# A nanobody against a DUF559 domain-containing protein

The starting design is a 120-residue nanobody that lays its CDR3 along an exposed strand of an archaeal DUF559 domain-containing protein. CDR1, CDR2 and part of the framework cover the target's last helix and tail.

Target: MSWPNHLTKLSNESYKHFVAKAILFWILRDMKHDVSSEWKVPNGYVDLCDKTTRTLYEIEFHVSKSYRNRKIEQYRMPGYEIIIVDCTRLPSNVEEIRKYLEQFVVPD

Starting nanobody: QVQLQESGGGLVQAGGSLRLSCAASGSVDSIFAMGWYRQAPGKQRELLASINRRGYTNYADSVKDRFTISRDNAKNTVYLQINSLKPEDTAVYYCNSLLRENNVVSPDYWGQGTQVTVSS

This is the structural model for those sequences.
């Protein structure tokens, strides 16, 4: 279930993943973008959907190239671009995390 | 495959300015964003500024009033104008690129760095 401009933590989601998702969510919200978490796609849910820029963001900490390729095919949506945000080397300081994640943002 | 080459560093007196350049070559169409980092001896590498393919910029709070990132798409080059330099800005400055491959954006390529030394 996704509500407009609402952030959801899943019960099986690590706090590290949720922190990255939350920071990216609020970066996009501070830009006044319409953002939903846990957005429904044909074969699953994506971490964040930015409806303003038609961008899907999937945050990943442990991915092989084959896993990422499966995710891209799974999340293929007309009119949307998907960005797999590579967090394998995410900083541990919140201010550094924000700066790191801002690099992946698609502005309107 | 992308290669990055930094230039423009050097020795400068406090209060001075430098313009750093980072030229990209190779598979440059895959570049999603480019950024500048620095690392002083004994310290961790810190992000200073970045610019994405649509011209969106961001800055570390510590430098936003003194540093300006820009790019020349025709030359596949990003610049960092660094003004009002202080001895604390002494570091090796690195260019980095975020590459987009099959809609995955990751930090894959670093330059070799250019030394900036600010004398008091």

Numbering is sequential along each chain, and residues belong to the binder unless marked as the target's. N103 and V105 pair backbone to backbone with target I84 and D86, while F32 and L98 lean on target F104. All structures here are computed, and every verdict on binding comes from a prediction of the interface rather than a measurement.

## CDR2 and the target's tail

The first mutant combines N52G and L98I. N52 hydrogen-bonds to the backbone of target V105, and L98 rests against target Q103 and F104. The predicted outcome is a loss of binding, with no reliable pose. Glycine cannot supply that side-chain bond and isoleucine branches closer to the backbone, so either could be responsible.

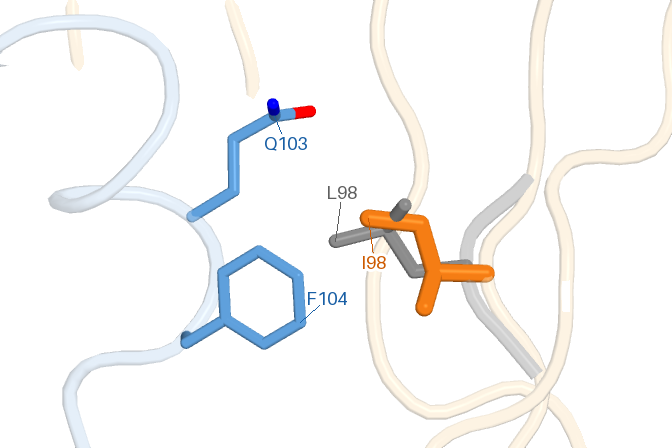
L98I overlaid on the earlier pose near target Q103 and F104, with the old side chain gray, the new one orange and target residues blue. Here and below, any dashes link polar atoms that lie close in one sampled model; the description keeps to bonds found in a majority of the models.

R54Y and N58Y replace an arginine bonded to the backbone of target P107 and an asparagine touching target E102. This binder is a stronger predicted hit and becomes the running best. Y54 lies against target V106 and P107, Y58 meets target K99, and F32 gains target I83. An aromatic ring plausibly suits the nonpolar tail, though neither tyrosine is tested alone.

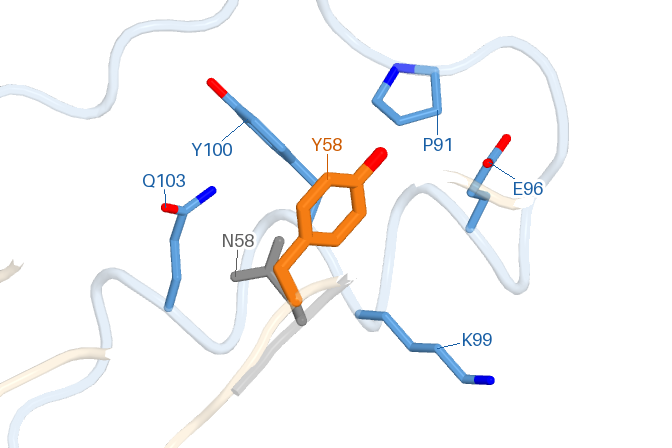
N58Y near target K99 and Y100, with the old binder overlaid on the new pose.

## CDR3 and the target's strand

S106R and P107E alter two residues with no steady target contact in the running best. Together they are a large improvement for predicted binding, and both carry forward. R106 hydrogen-bonds to target N69 and stretches across target I72 and I84, while E107 sits near the like-charged target D86. Arginine's long stem and polar tip look like the more helpful addition, but that is an inference.

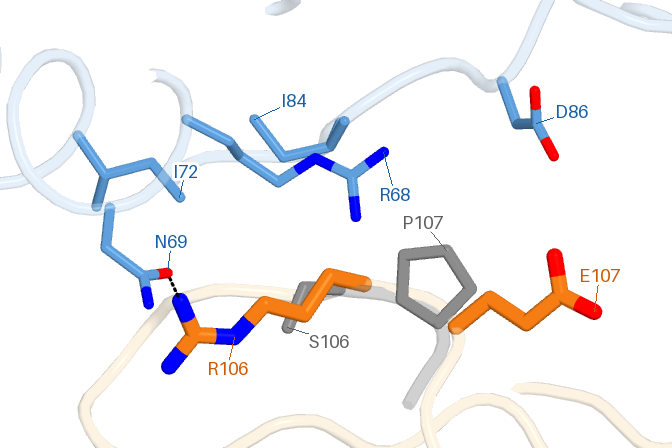
S106R and P107E with target N69, I72, I84 and D86.

Next come F32L, N103F and R106P. F32 covers target I83, F104 and V106, N103 pairs with the backbone of target I82, and R106 makes the contacts just described. The calculations indicate that this set strongly disfavors complex formation, and no dependable pose emerges. Proline lacks a backbone NH and may distort the paired segment, although the other substitutions could also hurt.

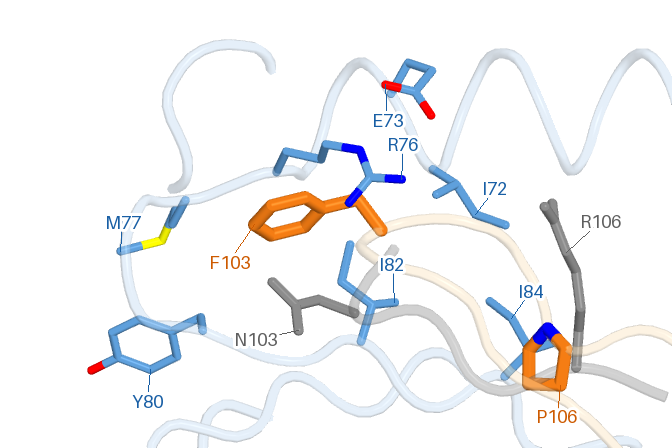
N103F and R106P overlaid on the earlier pose near target I72, I82 and I84.

A33S changes a residue with no lasting contact, and its partner L98Y changes one touching target F104. The modelled interaction keeps about the strength of the running best, and neither is retained. S33 stays out of contact, while Y98 keeps target F104 and hydrogen-bonds to target D86. Packing against target E81 passes from R100 to N103. The new bond may only repay the cost of removing water from polar groups.

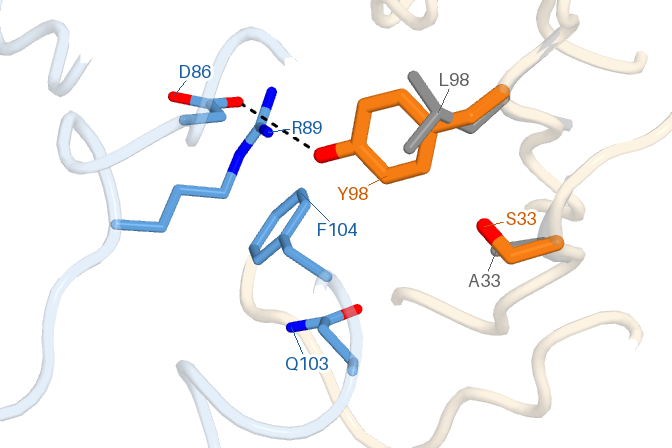
L98Y and A33S with target D86, R89, Q103 and F104.

## The face over the target's last helix

Y58T, L98P and R106L replace the ring on target K99 and Y100, the leucine on target F104 and the arginine bonded to target N69. With these in place, predicted binding falls sharply. The binder cannot be placed reliably, but proline at the base of CDR3 could disturb the loop on top of any lost side-chain contacts.

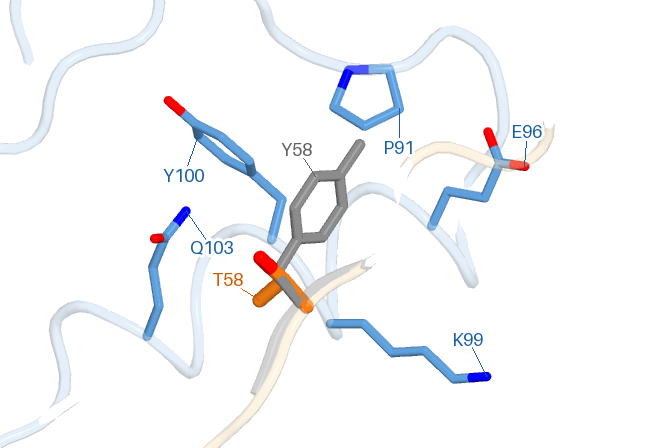
Y58T overlaid on the earlier pose near target K99 and Y100.

F32W, Y58N and R100L act on the ring over target I83, F104 and V106, the tyrosine on target K99 and Y100, and a salt bridge to target E81. The outcome is a predicted gain in binding, and all three enter the running best.

The pose shifts. W32 keeps the hydrophobic contacts and adds a hydrogen bond to the backbone of target Q103, which phenylalanine's ring cannot make. The restored N58 bonds to target R98 and touches target E102, while L100 has no steady partner. The L47 backbone gains bonds to target E96 and K99, although E46 approaches the like-charged target E96. Both the indole and the new seating may contribute.

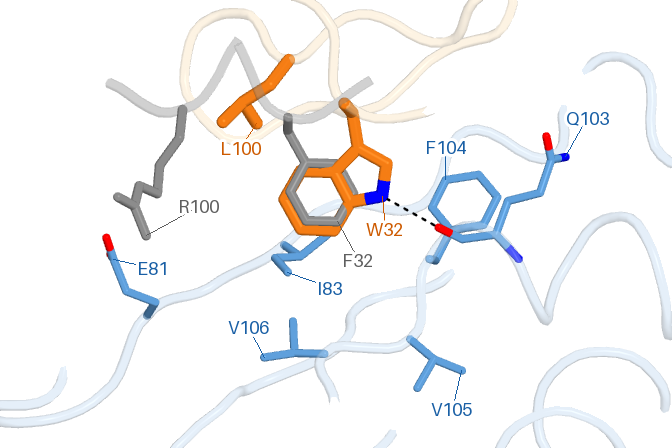
F32W and R100L with target E81, I83, Q103, F104 and V106.

The next mutant carries S50F, N103I and V105L. S50 sits against target Q103, while N103 and V105 pair with the target strand and touch target I72 and F104, respectively. It is a much weaker predicted hit than the running best, without a trustworthy pose. Crowding at position 50 and a poorer fit along the strand are both plausible.

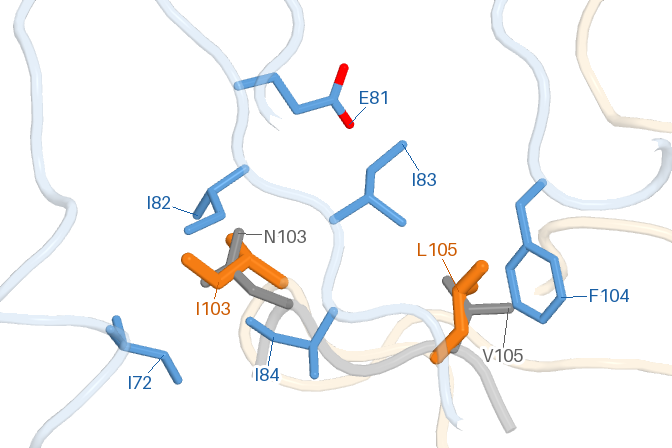
N103I and V105L with target I72, I82, I84 and F104.

S50Y alters the same serine beside target Q103, and N102S shortens a residue that only grazes target R68 and I72. The pair is a large setback for predicted binding and yields no convincing complex. Since N102 contributes little contact, bulk at position 50 is the likelier cause, though an effect on loop shape remains possible.

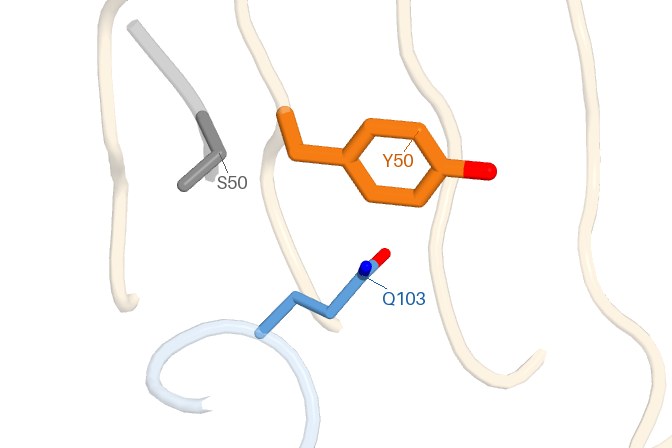
S50Y beside target Q103.

S50F now comes with L98P and E101F. S50 and L98 both touch target Q103, L98 also meets target F104, and E101 has no regular partner. The calculations have this combination strongly disfavoring the complex. In a shifted pose, F50 meets target E102 and Q103, P98 hardly reaches target Q103, and F101 remains unengaged. N52 and Y54 find new contacts, but W32 loses target I83, V106 and its hydrogen bond, which probably outweighs them.

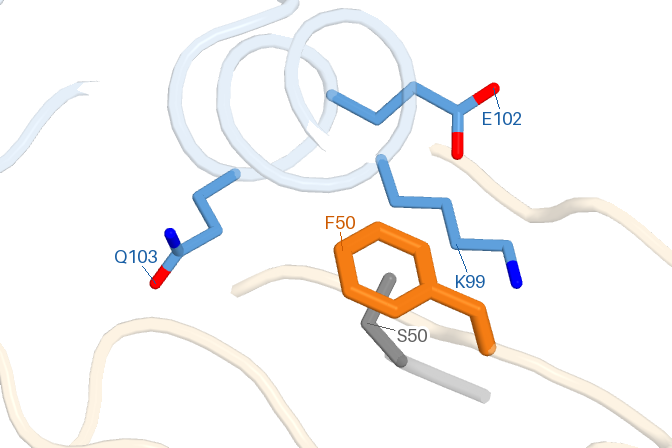
S50F with target K99, E102 and Q103.

## The flanks of CDR3

L98F enlarges the leucine on target Q103 and F104, while E107D shortens a glutamate that brushes target R89 and Y100. The modelled interaction loses much of its strength against the running best. F98 adds target Y100 and D107 makes a backbone hydrogen bond with target R89, but L47 loses its bonds to target E96 and K99. Local gains may cost the framework its seating. Tyrosine at 98 is tolerated in the earlier background, so ring size alone is an incomplete explanation.

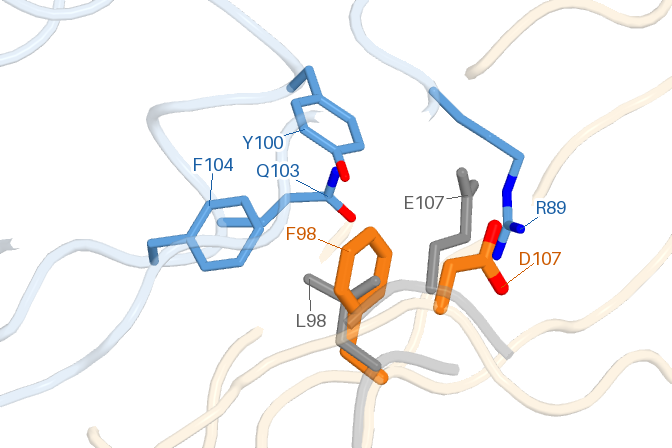
L98F and E107D with target R89, Y100, Q103 and F104.

N102Y, R106Y and D108W introduce aromatic rings. N102 skims target R68 and I72, R106 now lies on target D86 near the like-charged target R68, and D108 has no stable contact. With these substitutions, computed binding falls steeply. Y106 hydrogen-bonds to target R68, while Y102 and W108 make only glancing contact. Y59 and D61 engage target K99, but L47 loses its backbone bonds and N52 its bond to target Q103, apparently a poor trade.

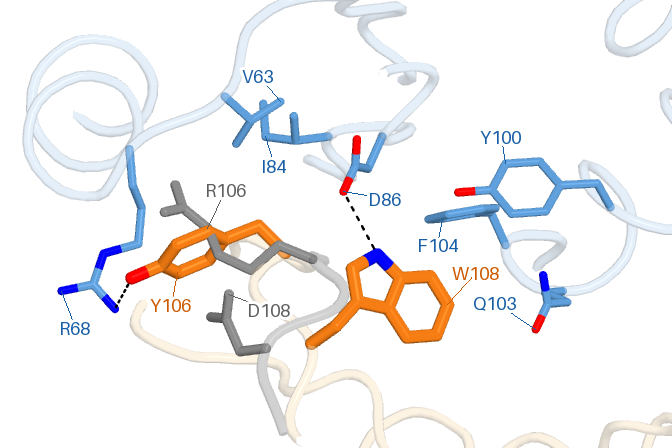
R106Y and D108W near target R68, D86, Y100 and Q103, with the old binder overlaid on the new pose.

## CDR1 and CDR2 at the helix's end

S50R and Y56K replace the serine against target Q103 and a tyrosine that contacts target M31, V105 and P107 and hydrogen-bonds to target E102. The predicted outcome is a large loss of binding, and no pose is dependable. Lysine probably cannot reproduce the ring's broad coverage, and arginine may crowd position 50.

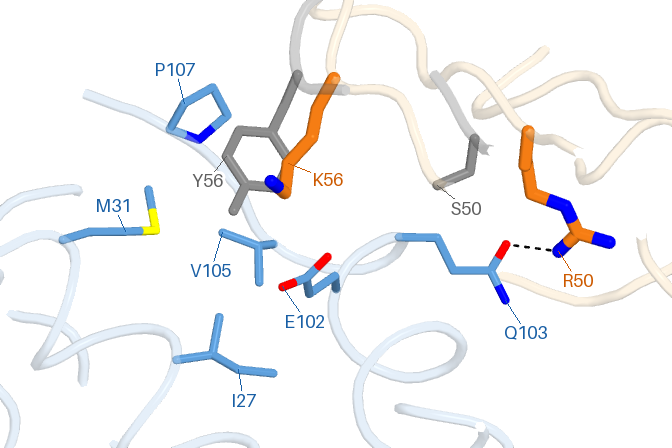
Y56K and S50R with target M31, E102, Q103, V105 and P107.

W32M, N52Y and Y56V change that same tyrosine, the indole over target I83, F104 and V106, and the asparagine bonded to the backbone of target Q103 and V105. This binder is a far weaker predicted hit, with no clear placement. Each substitution removes a side chain that makes a hydrogen bond, so the damage may be shared.

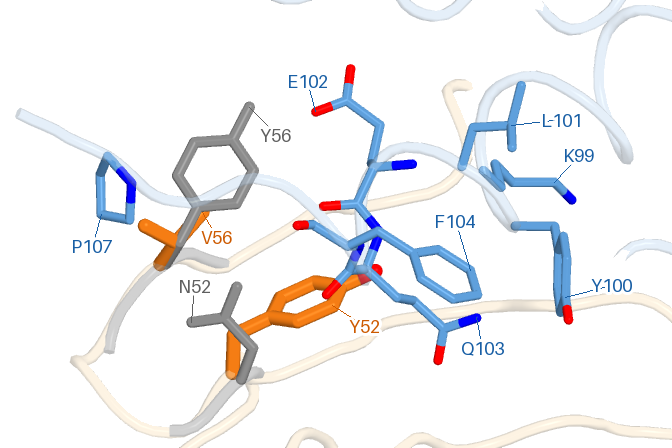
Y56V and N52Y overlaid on the earlier pose near target E102, Q103 and P107.

## The hydrophobic surface along the strand

L98T, N102A and V105I alter the leucine on target Q103 and F104, a light contact with target R68 and I72, and the strand-pairing valine beside target F104. Together they are a major setback for expected binding. There is no reliable pose to inspect, but the shorter, more polar threonine may cover target F104 poorly.

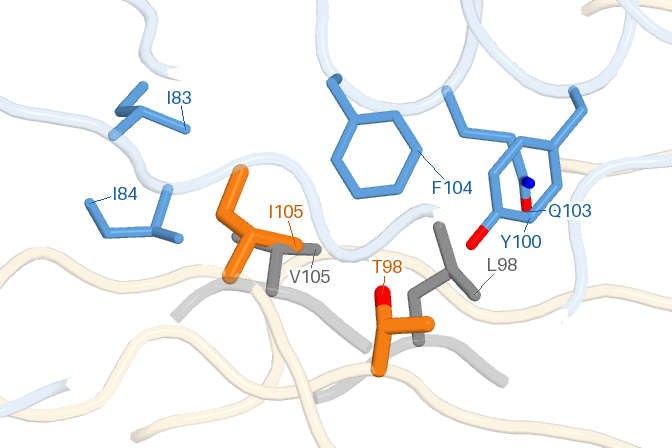
V105I and L98T with target I83, I84, Q103 and F104.

L98I returns with V104I. L98 touches target Q103 and F104, and V104 sits among target V63, R68 and I84. By the calculations, the pair strongly disfavors complex formation. I104 keeps the same neighbors, but I98 loses target F104 and L47 loses its backbone bonds. Even moving a methyl branch at position 98 may matter, although V104I cannot be cleared.

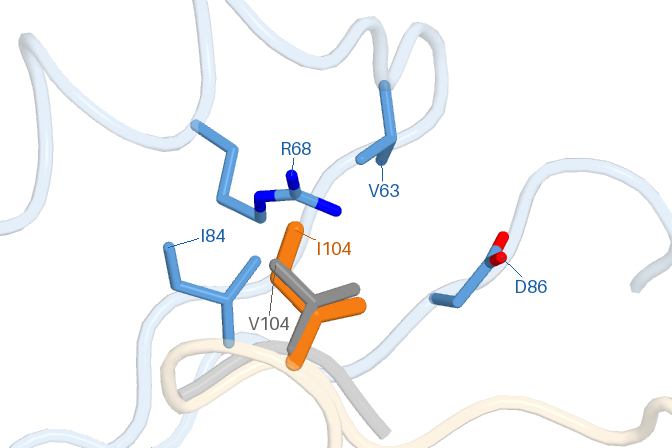
V104I with target V63, R68, I84 and D86.

W32R and R106T replace the indole on target I83, F104 and V106 and the arginine against target D86. The predicted interaction is far weaker than that of the running best, and no credible pose results. Putting a charge on that hydrophobic patch is a likely cost.

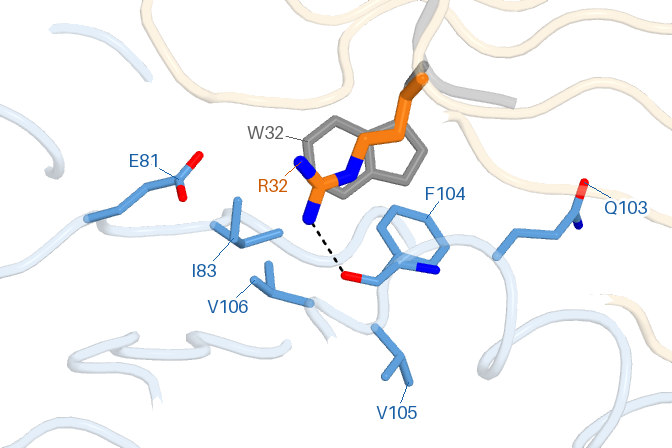
W32R with target E81, I83, F104 and V106.

Y54S removes the ring on target V106 and P107, while N103D changes a residue that touches target I72 and bonds to the backbone of target I82 and I84. With both in place, predicted binding drops sharply, leaving the pose uncertain. Serine offers little surface, and aspartate's side chain cannot donate a hydrogen bond as asparagine's can, so both could contribute.

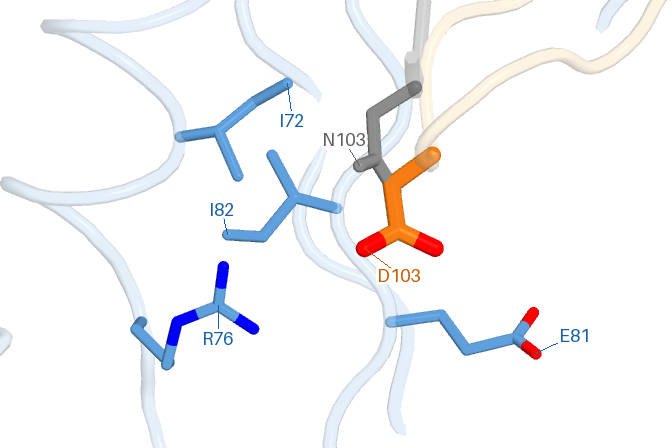
N103D with target I72, R76, E81 and I82.

## The whole interface

The best design carries F32W, R54Y, R100L, S106R and P107E. It is predicted to bind far better than the start, with a confidently modelled interface.

Final nanobody: QVQLQESGGGLVQAGGSLRLSCAASGSVDSIWAMGWYRQAPGKQRELLASINRYGYTNYADSVKDRFTISRDNAKNTVYLQINSLKPEDTAVYYCNSLLLENNVVREDYWGQGTQVTVSS

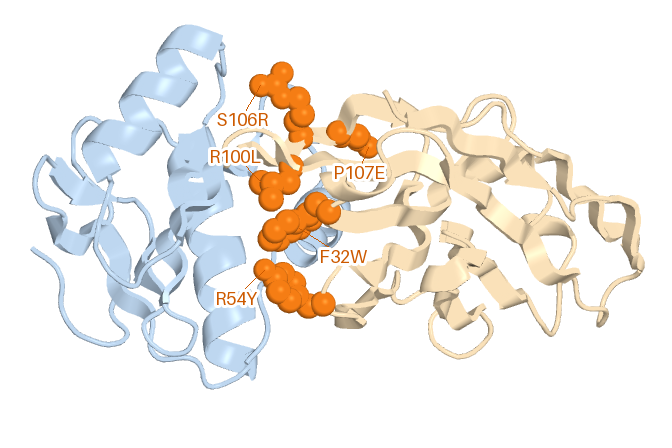
The final complex, with the target pale blue, the binder pale orange and side chains that differ from the start as orange spheres.

The predictions favor a binder that holds both the target's strand and its last helix and tail. On the strand, N103 and V105 supply backbone pairing, with V104 packing between them. Arginine is the best-supported choice at 106, though it arrives together with E107 and changes partners as the pose moves.

The patch formed by target I83, F104 and V106 favors a large aromatic at 32, with tryptophan adding a hydrogen bond, and leucine nearby at 98. The tail favors tyrosines at 54 and 56 and a compact hydrogen-bonding side chain at 52. Along the helix, the preferred arrangement keeps a small S50, a polar N58 and the L47 backbone bonds. The salt bridge to target E81 appears dispensable.

Because every mutant combines substitutions, the warnings are inferences. The predictions argue against bulk at 50, proline at 98 or 106, beta-branching at 98, charge at 32, replacing N103, and stripping the rings from 54 or 56. They also discourage adding CDR3 contacts at the price of unseating the framework from the helix.